Researcher: This site asks two things of a binder at once. Part of it is greasy and aromatic (V32, L40, L60 and V63, with Y30, Y41 and Y95), while close by lie the positive charges of K51 and K57. What are we working with?

Modeller: The target is a GIY-YIG domain-containing protein from Mastigocoleus, possibly one domain of it. The binder is a nanobody, numbered straight along its chain, not by an antibody scheme. Everything here is a computer prediction of binding, taken from a model's own scoring of the interface; nothing has been measured.

Researcher: Here are the sequences we start from.
Target: MIVPKAVKPKLLPSIRLDNLEKLPEIAAIYFVLNDKEEVLYIGKTENIKQKWNSNAKQELLKVTRNAIITYFPVASADSLNQIETTLIKWFKPEYNVTEKNDCQFR
Starting nanobody: EVQLVESGGGLVQPGGSLRLSCAASGRTSGLYIMGWYRQAPGKGRELVAGILSVGGITGYADSVKGRFTISRDNAKNTLYLQMNSLRPEDTAVYYCAFLDLDNDDDDDDVYKYWGQGTLVTVSS

Predicted structure:
């Protein structure tokens, strides 16, 4: 379904303080890059506009001015987990730690 | 849920230095930001410095740039604020804050987790 090597995270649409109101209300995978264009983290959301338009996230975007955040639209939210997993396996971002929570231990 | 405990506040003379610590416990994984905020008497709470959970990326309020340094010890899960060249206008209660950036929950209009605060007084 997805071809990871064709995904160029730096070239994708970005999330910035000046474009938050223009973001589409869509499911997406998002990438956090450093200024060397290395993929540091991959995440997912069912609604990219809603996720990034909170007042708290707007404050914190000021803190991340050296970070580059881009997003890859996903046609259906049902595909988010599969696409995220595929991209994480390909890019192997240093900060993606997916820990299974042990519900039995709680 | 995340618990935050600040320490290191106190009385210091102008030009002095102080180091604040924020010990974090609970679930601290994924994409999040930790920050230091301060509130002087009669004023609103303002961002002082923040650090992103990935890449060591930091940011500072203009009023503290060059004087304050935020850092994090991942092994101890502890956030630090090194404050140098302190001025009387730095007097405030300093708060540690945590915001989870991975959550699709729309109740993040405020930071979800705050410490109790630690008082810094800069005075002769």
């Amino acid at each position: 379904m997805i071809v990871p090597k064709a995904v160029k995270p730096k070239l994708l649409p970005s999330i910035r303080l000046d474009n938050l109101e223009k973001l589409p209300e869509i499911a997406a995978i998002y990438f956090v890059l450093n200024d060397k264009e290395e993929v540091l983290y991959i995440g997912k959301t069912e609604n990219i506009k809603q996720k990034w338009n909170s007042n708290a996230k707007q404050e914190l975007l000021k803190v991340t001015r050296n970070a580059i955040i881009t997003y890859f639209p996903v046609a259906s939210a049902d595909s988010l987990n599969q696409i995220e997993t595929t991209l994480i396996k390909w890019f192997k971002p240093e900060y993606n730690v997916t820990e299974k929570n042990d519900c039995q231990f709680r | 849920e995340v618990q935050l405990v600040e320490s290191g506040g106190g009385l210091v003379q102008p030009g002095g230095s102080l180091r604040l610590s924020c010990a974090a416990s609970g679930r601290t994984s994924g994409l999040y930001i930790m920050g230091w905020y301060r509130q002087a008497p009669g004023k609103g709470r303002e961002l002082v410095a923040g650090i992103l959970s990935v890449g060591g990326i930091t940011g500072y309020a203009d009023s503290v740039k060059g004087r304050f340094t935020i850092s994090r010890d991942n092994a101890k899960n502890t956030l630090y604020l090194q404050m140098n060249s302190l001025r009387p206008e730095d007097t405030a209660v300093y708060y540690c804050a945590f915001l989870d950036l991975d959550n699709d929950d729309d109740d993040d209009d405020v930071y979800k987790y705050w410490g109790q605060g630690t008082l810094v007084t800069v005075s002769s």
In the modelled complex, the binder's L31, I33 and V54 cover the greasy part, while its acidic CDR3 loop, D104 above all, faces the target's K51. The first mutant is G55E, in CDR2. What does it do?

Modeller: Predicted binding is reduced, so the parent stays. In the parent, G55 makes a backbone H-bond to the target's Y95; E55 loses it and only grazes that tyrosine. Probably a charged side chain gains little beside an aromatic ring.

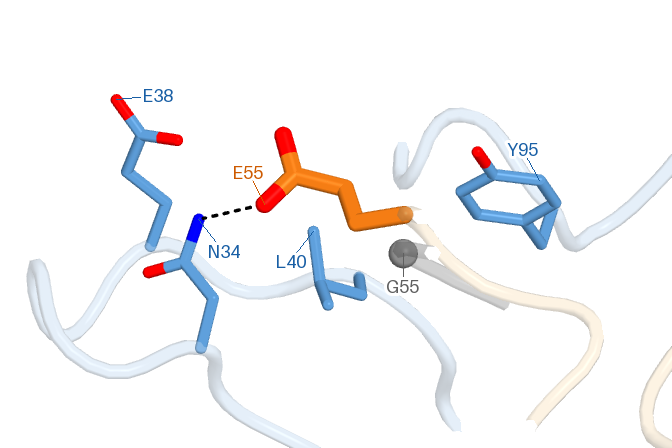
G55E, with the old side chain gray, the new one orange and the target's N34, E38, L40 and Y95 blue. Dashes in these pictures mark polar contacts in a single prediction; the text counts only contacts that most of the models share.

Researcher: Next, I51F and G59I in CDR2, with L101D in CDR3?

Modeller: This mutant is a far poorer predicted binder and is dropped. The model no longer settles on one placement, so there are no new contacts to read. In the parent, L101 packs on the target's K57 and its backbone H-bonds to K51, while I51 and G59 do little. The three edits came together, so none can be singled out.

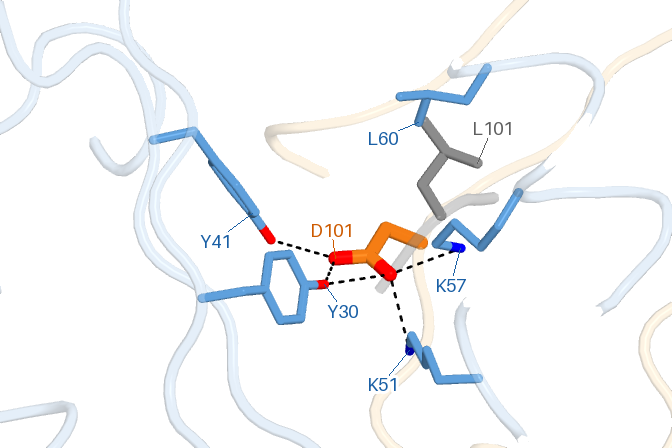
L101D, near the target's Y30, Y41, K51, K57 and L60.

Researcher: And R27K in CDR1 with L52Q and G55K in CDR2?

Modeller: It is predicted to bind much worse, and the parent is kept. Again the model gives no trustworthy placement. The parent's L52 packs on the target's T64 and G55 holds Y95 through its backbone, whereas R27 has only a slight contact. Polar Q52 may suit the leucine's place poorly, but the mutant doesn't separate the edits.

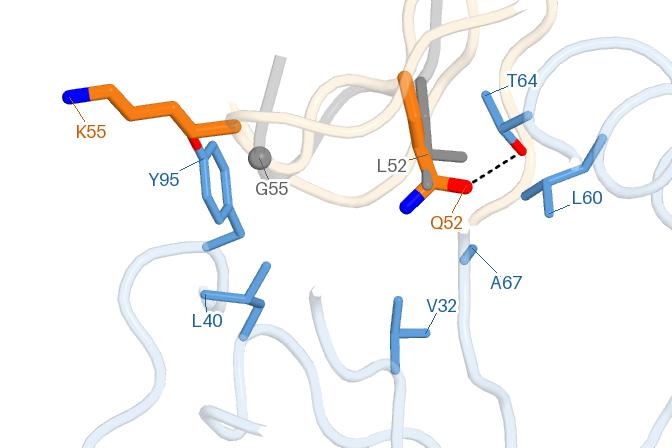
L52Q and G55K, near the target's V32, L40, L60, T64, A67 and Y95.

Researcher: L99T, on its own in CDR3?

Modeller: Predicted binding is essentially unchanged, and the edit isn't carried forward. L99 packs on the target's A56, K57 and L60; T99 keeps only L60. The contacts don't explain why losing the other two costs so little.

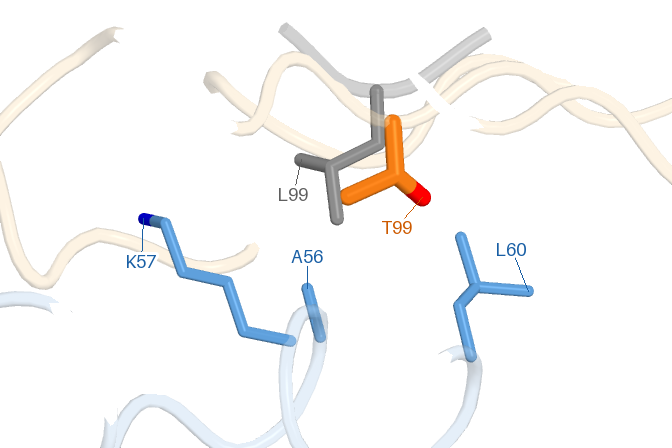
L99T, beside the target's A56, K57 and L60.

Researcher: Now L52F in CDR2, with D104T and D108L in CDR3?

Modeller: The mutant is a poorer predicted binder, so the parent stands. F52 adds packing on the target's V32, and the binder's D62 gains a salt bridge with R65. Against that, D104 had a salt bridge with K51 and H-bonds to T45 and the backbone of E46, and T104 keeps none of them. Losing that negative charge is a likely cause, though not an isolated one. D108 had only light contacts to lose.

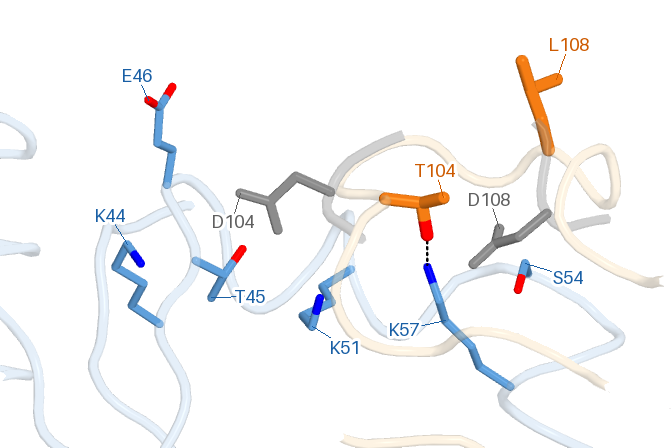
D104T and D108L, near the target's K44, T45, E46, K51, S54 and K57.

Researcher: G50Q in CDR2 with D108E in CDR3?

Modeller: This pair is predicted to diminish binding, and neither edit is kept. The binder's Q50 packs on the target's V63 and T64, which G50 barely reached, and E108 stays as lightly placed as D108 was. D109 gains packing on N55 while D104 loses its packing on T45. Those changes roughly balance, so the contacts don't account for the drop.

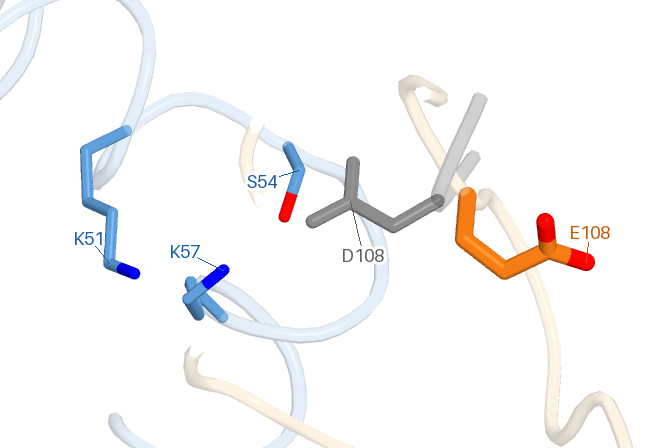
D108E, near the target's K51, S54 and K57.

Researcher: D105Y, a single edit in the middle of the acidic CDR3 run?

Modeller: Predicted binding is improved, and D105Y joins the parent. D105 has no steady contact with the target, and Y105 only brushes its Q50, so direct contact explains little. One possibility is that removing a negative charge eases repulsion among the neighbouring aspartates.

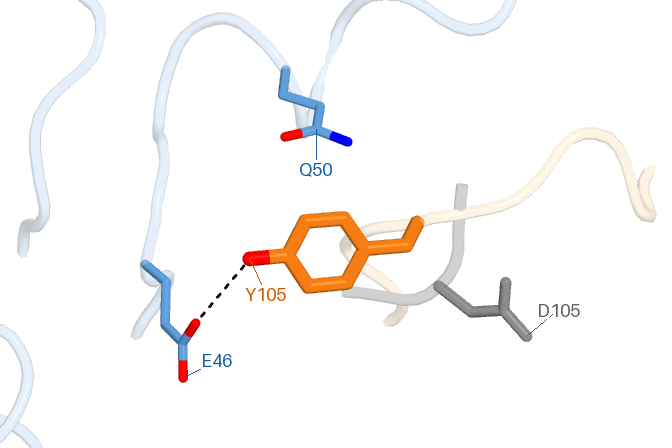
D105Y, near the target's E46 and Q50.

Researcher: On that new parent, S53R and G55D in CDR2, with N103E in CDR3?

Modeller: It is predicted to bind far worse, so the parent holds. R53 now packs on the target's Y95, but D55 loses the backbone H-bond to that same residue. E103 keeps its backbone H-bond to K57. The whole binder shifts: L52 and I57 gain packing on T64, while L31 loses Y30 and L47 loses E59 and L60. With three edits and a moved pose, the cause stays open.

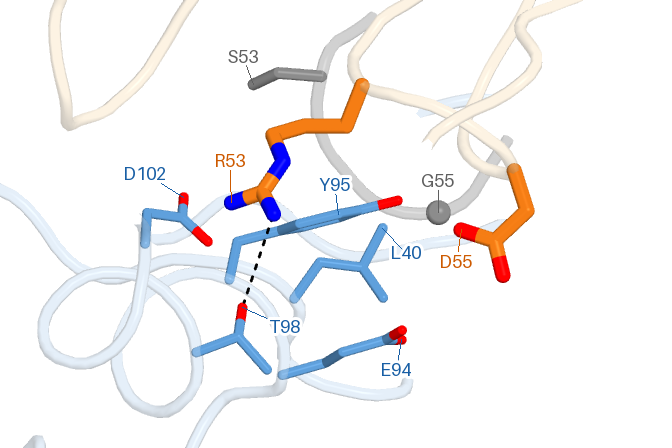
S53R and G55D, near the target's L40, E94, Y95, T98 and D102.

Researcher: V54W and G55M in CDR2, with D109L in CDR3?

Modeller: Predicted binding is greatly reduced, and nothing is carried forward. V54 packs on the target's V32, L40, Y41 and Y95. W54 keeps only the two tyrosines, and M55 takes over V32 and L40. The pose shifts too, and L99 loses K57 and L60. Tryptophan may simply be too large for valine's place, but the edits aren't separated; L109 touches nothing.

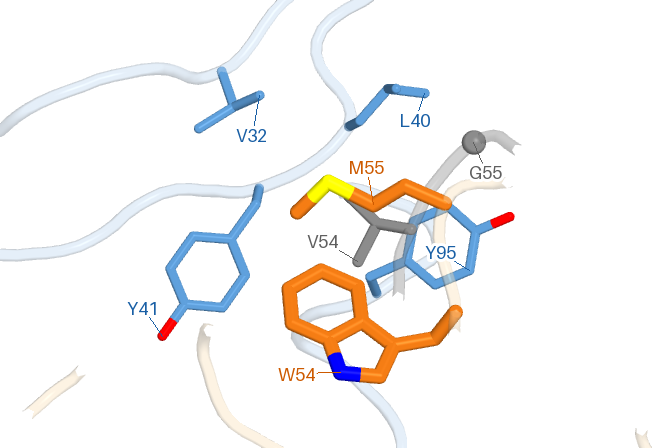
V54W and G55M, with the old binder laid onto the new pose, near the target's V32, L40, Y41 and Y95.

Researcher: L52I, S53D and G55V, all in CDR2?

Modeller: This is a much poorer predicted binder, and the parent remains. No reliable placement emerges, so the new side chains can't be judged by contacts. In the parent, L52 lightly touches the target's V32, T64 and A67, S53 lies near Y95, and G55 H-bonds to Y95 through its backbone. Which edit does the harm is unknown.

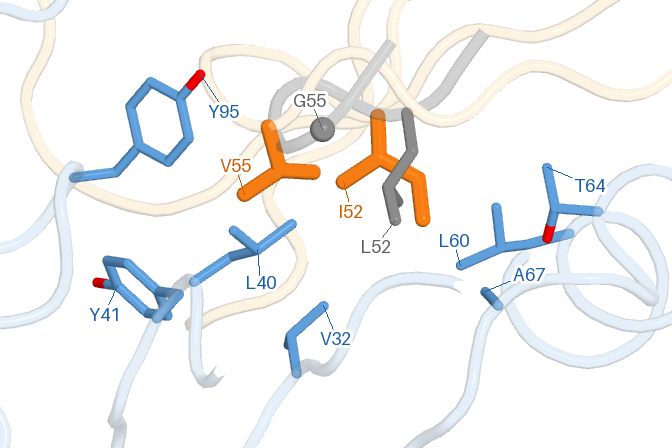
L52I and G55V, near the target's V32, L40, Y41, L60, T64, A67 and Y95.

Researcher: T28S in CDR1 with K112R at the far end of CDR3?

Modeller: The pair is predicted to boost binding, and both edits enter the parent. S28 grazes the target's E99, and R112 lightly touches A56 and E59, where its positive charge plausibly suits the glutamate. Elsewhere, N103 and Y105 gain H-bonds to K57, while D104 swaps its salt bridge with K51 for a backbone H-bond to Q50. The credit can't be divided between the two.

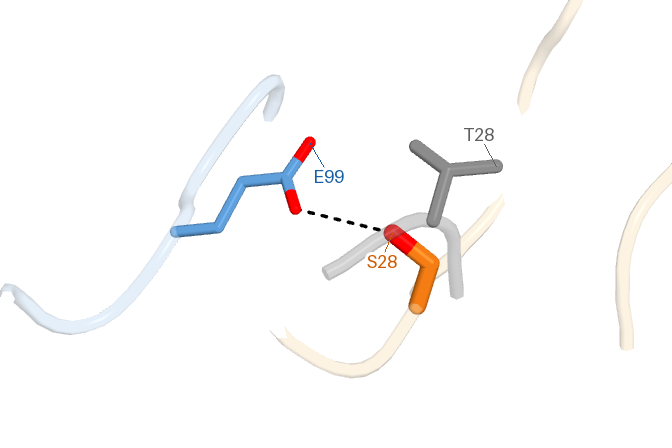
T28S, near the target's E99.

Researcher: I57Y, alone in CDR2?

Modeller: Predicted binding is about the same, so the parent keeps I57. I57 packs on the target's T64 and A67; Y57 packs on N66 and A67 and H-bonds to the backbone of L33. But G55 loses its backbone H-bond to Y95, and V54 its packing on Y41. Gains and losses may cancel.

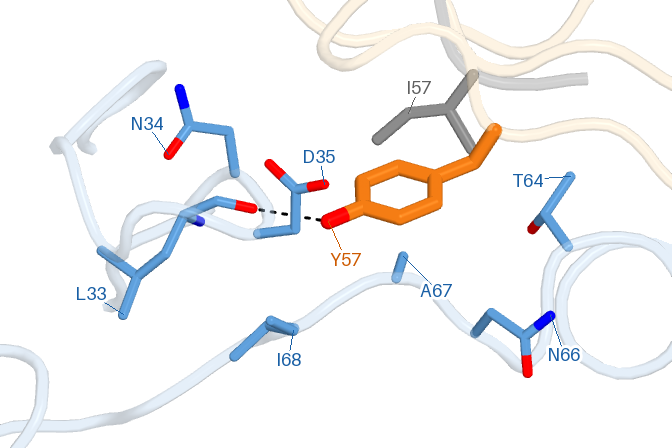
I57Y, near the target's L33, N34, D35, T64, N66, A67 and I68.

Researcher: I57Y again, now with L99V and Y111N in CDR3?

Modeller: This mutant is a better predicted binder, and all three edits join the parent. Y57 makes the same contacts as before, and V99 still packs on the target's A56, K57 and L60. N111 H-bonds to S54, where Y111 had no steady contact; a polar side chain fits that serine. Since I57Y alone changed little, the gain probably needs L99V, Y111N or the combination.

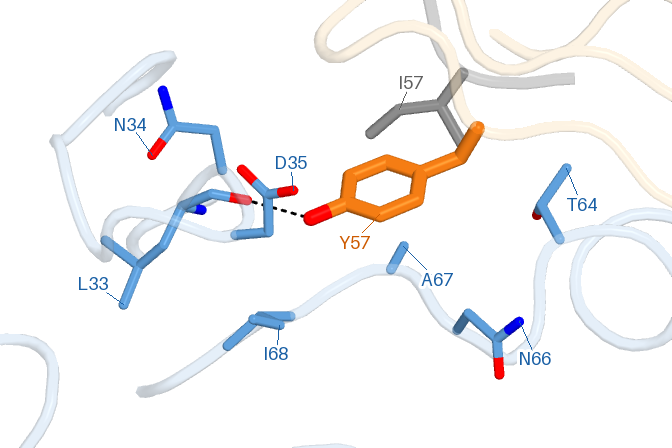
I57Y, in the mutant that also carries L99V and Y111N, near the target's L33, N34, D35, T64, N66, A67 and I68.

Researcher: G50S and L52N, both in CDR2?

Modeller: It is predicted to bind far worse, and the parent stays. S50 and N52 themselves only graze the target, much as G50 and L52 did. The visible losses are nearby: Y57 gives up its H-bond to the backbone of L33, G59 its backbone pairing with V63, and L101 its packing on W52. Added polarity may disturb this stretch, but the edits aren't separated.

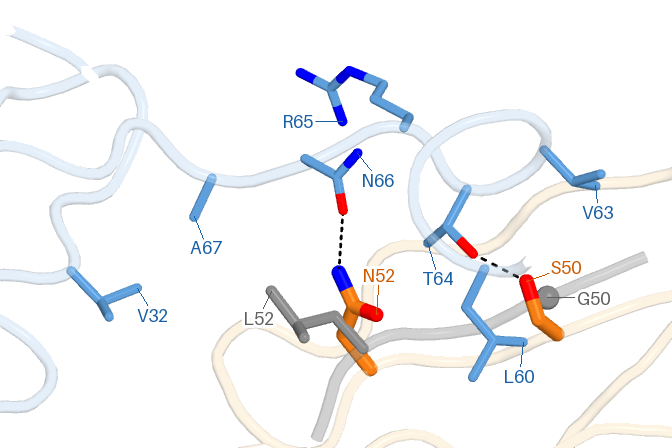
G50S and L52N, near the target's V32, L60, V63, T64, R65, N66 and A67.

Researcher: D104G, by itself in CDR3?

Modeller: Predicted binding is reduced, so D104 is kept. It H-bonds to the target's T45 and the backbone of E46, and its own backbone H-bonds to Q50. G104 touches nothing, and N103 loses its H-bonds to K57. The likely reason is plain: glycine has no side chain to replace the polar, charged one.

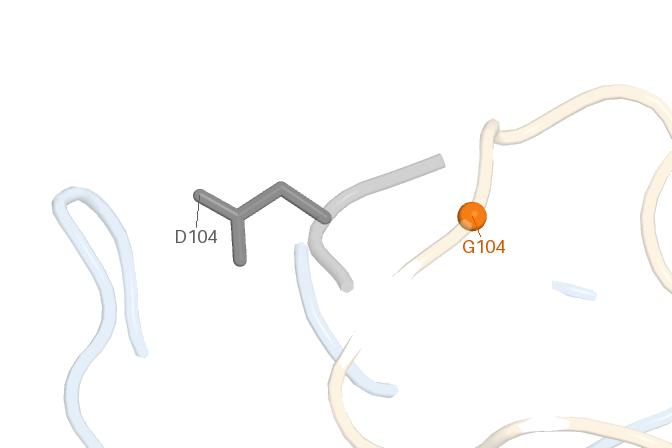
D104G, with the old binder laid onto the new pose and no target residue close enough to be drawn.

Researcher: Y57W in CDR2 with V99M in CDR3?

Modeller: The mutant is a poorer predicted binder, and neither edit is kept. W57 packs more widely, on the target's L33, N34, L40, N66 and A67, but loses the H-bond to the backbone of L33. M99 keeps every contact of V99, while N111 loses S54. The extra greasy contact perhaps doesn't repay the lost H-bonds, though two edits are mixed here.

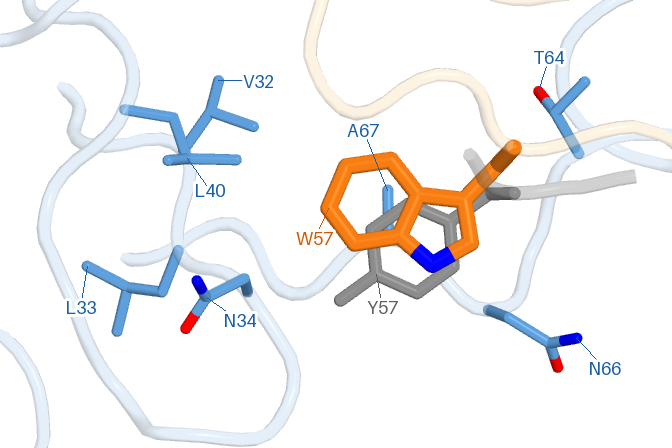
Y57W, near the target's V32, L33, N34, L40, T64, N66 and A67.

Researcher: And L31H in CDR1, with I51L and Y57I in CDR2?

Modeller: Predicted binding is reduced, and the parent is unchanged. H31 gains an H-bond to the target's Y30 but loses packing on V32. I57 keeps only A67, without tyrosine's H-bond to L33, and L51 has no steady contact. G55 regains its backbone H-bond to Y95, yet that doesn't rescue the mutant. Lost greasy contact at 31 and lost polarity at 57 are both plausible causes.

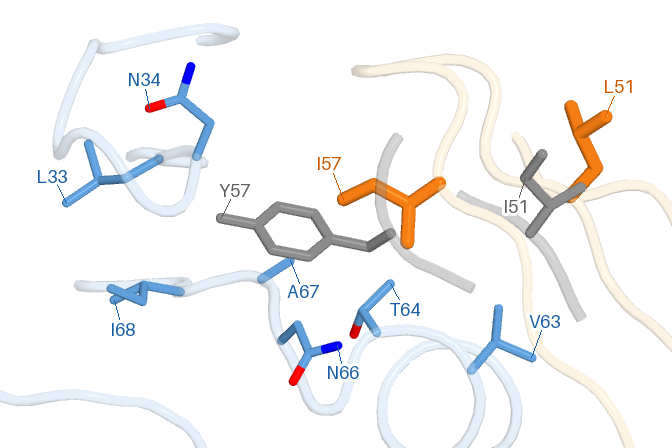
I51L and Y57I, near the target's L33, N34, V63, T64, N66, A67 and I68.

Researcher: So which design is best overall?

Modeller: The one carrying T28S, I57Y, L99V, D105Y, Y111N and K112R. It is a far better predicted binder than the start, with a confident modelled interface.
Best design: EVQLVESGGGLVQPGGSLRLSCAASGRSSGLYIMGWYRQAPGKGRELVAGILSVGGYTGYADSVKGRFTISRDNAKNTLYLQMNSLRPEDTAVYYCAFVDLDNDYDDDDVNRYWGQGTLVTVSS

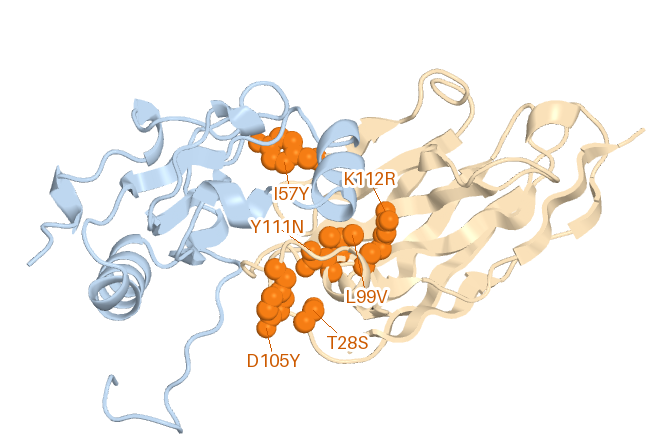
The whole final complex, target pale blue and binder pale orange, with the side chains that differ from the start as orange spheres.

Researcher: What does this target want from a binder?

Modeller: The predictions favor greasy side chains where the target is greasy: L31 on Y30, V32 and Y41, and V54 on V32, L40 and Y95. At 99, valine sits well on A56, K57 and L60, and threonine alone cost little in the earlier parent.

They favor an acidic D104 by T45 and E46: removing it alone hurts. Yet more acid isn't better, since D105Y alone helps. Y57, N111 and R112 offer polar or charged partners for L33's backbone, S54 and E59, though their gains came in groups.

Avoid enlarging G55. Glutamate alone hurts there, and lysine, aspartate, methionine and valine all appear in much poorer mutants. The reason isn't simply the H-bond to Y95, because the best design lacks it. Keeping G50 and L52 also looks prudent: every mutant that changes them is predicted to bind worse, though always alongside other edits.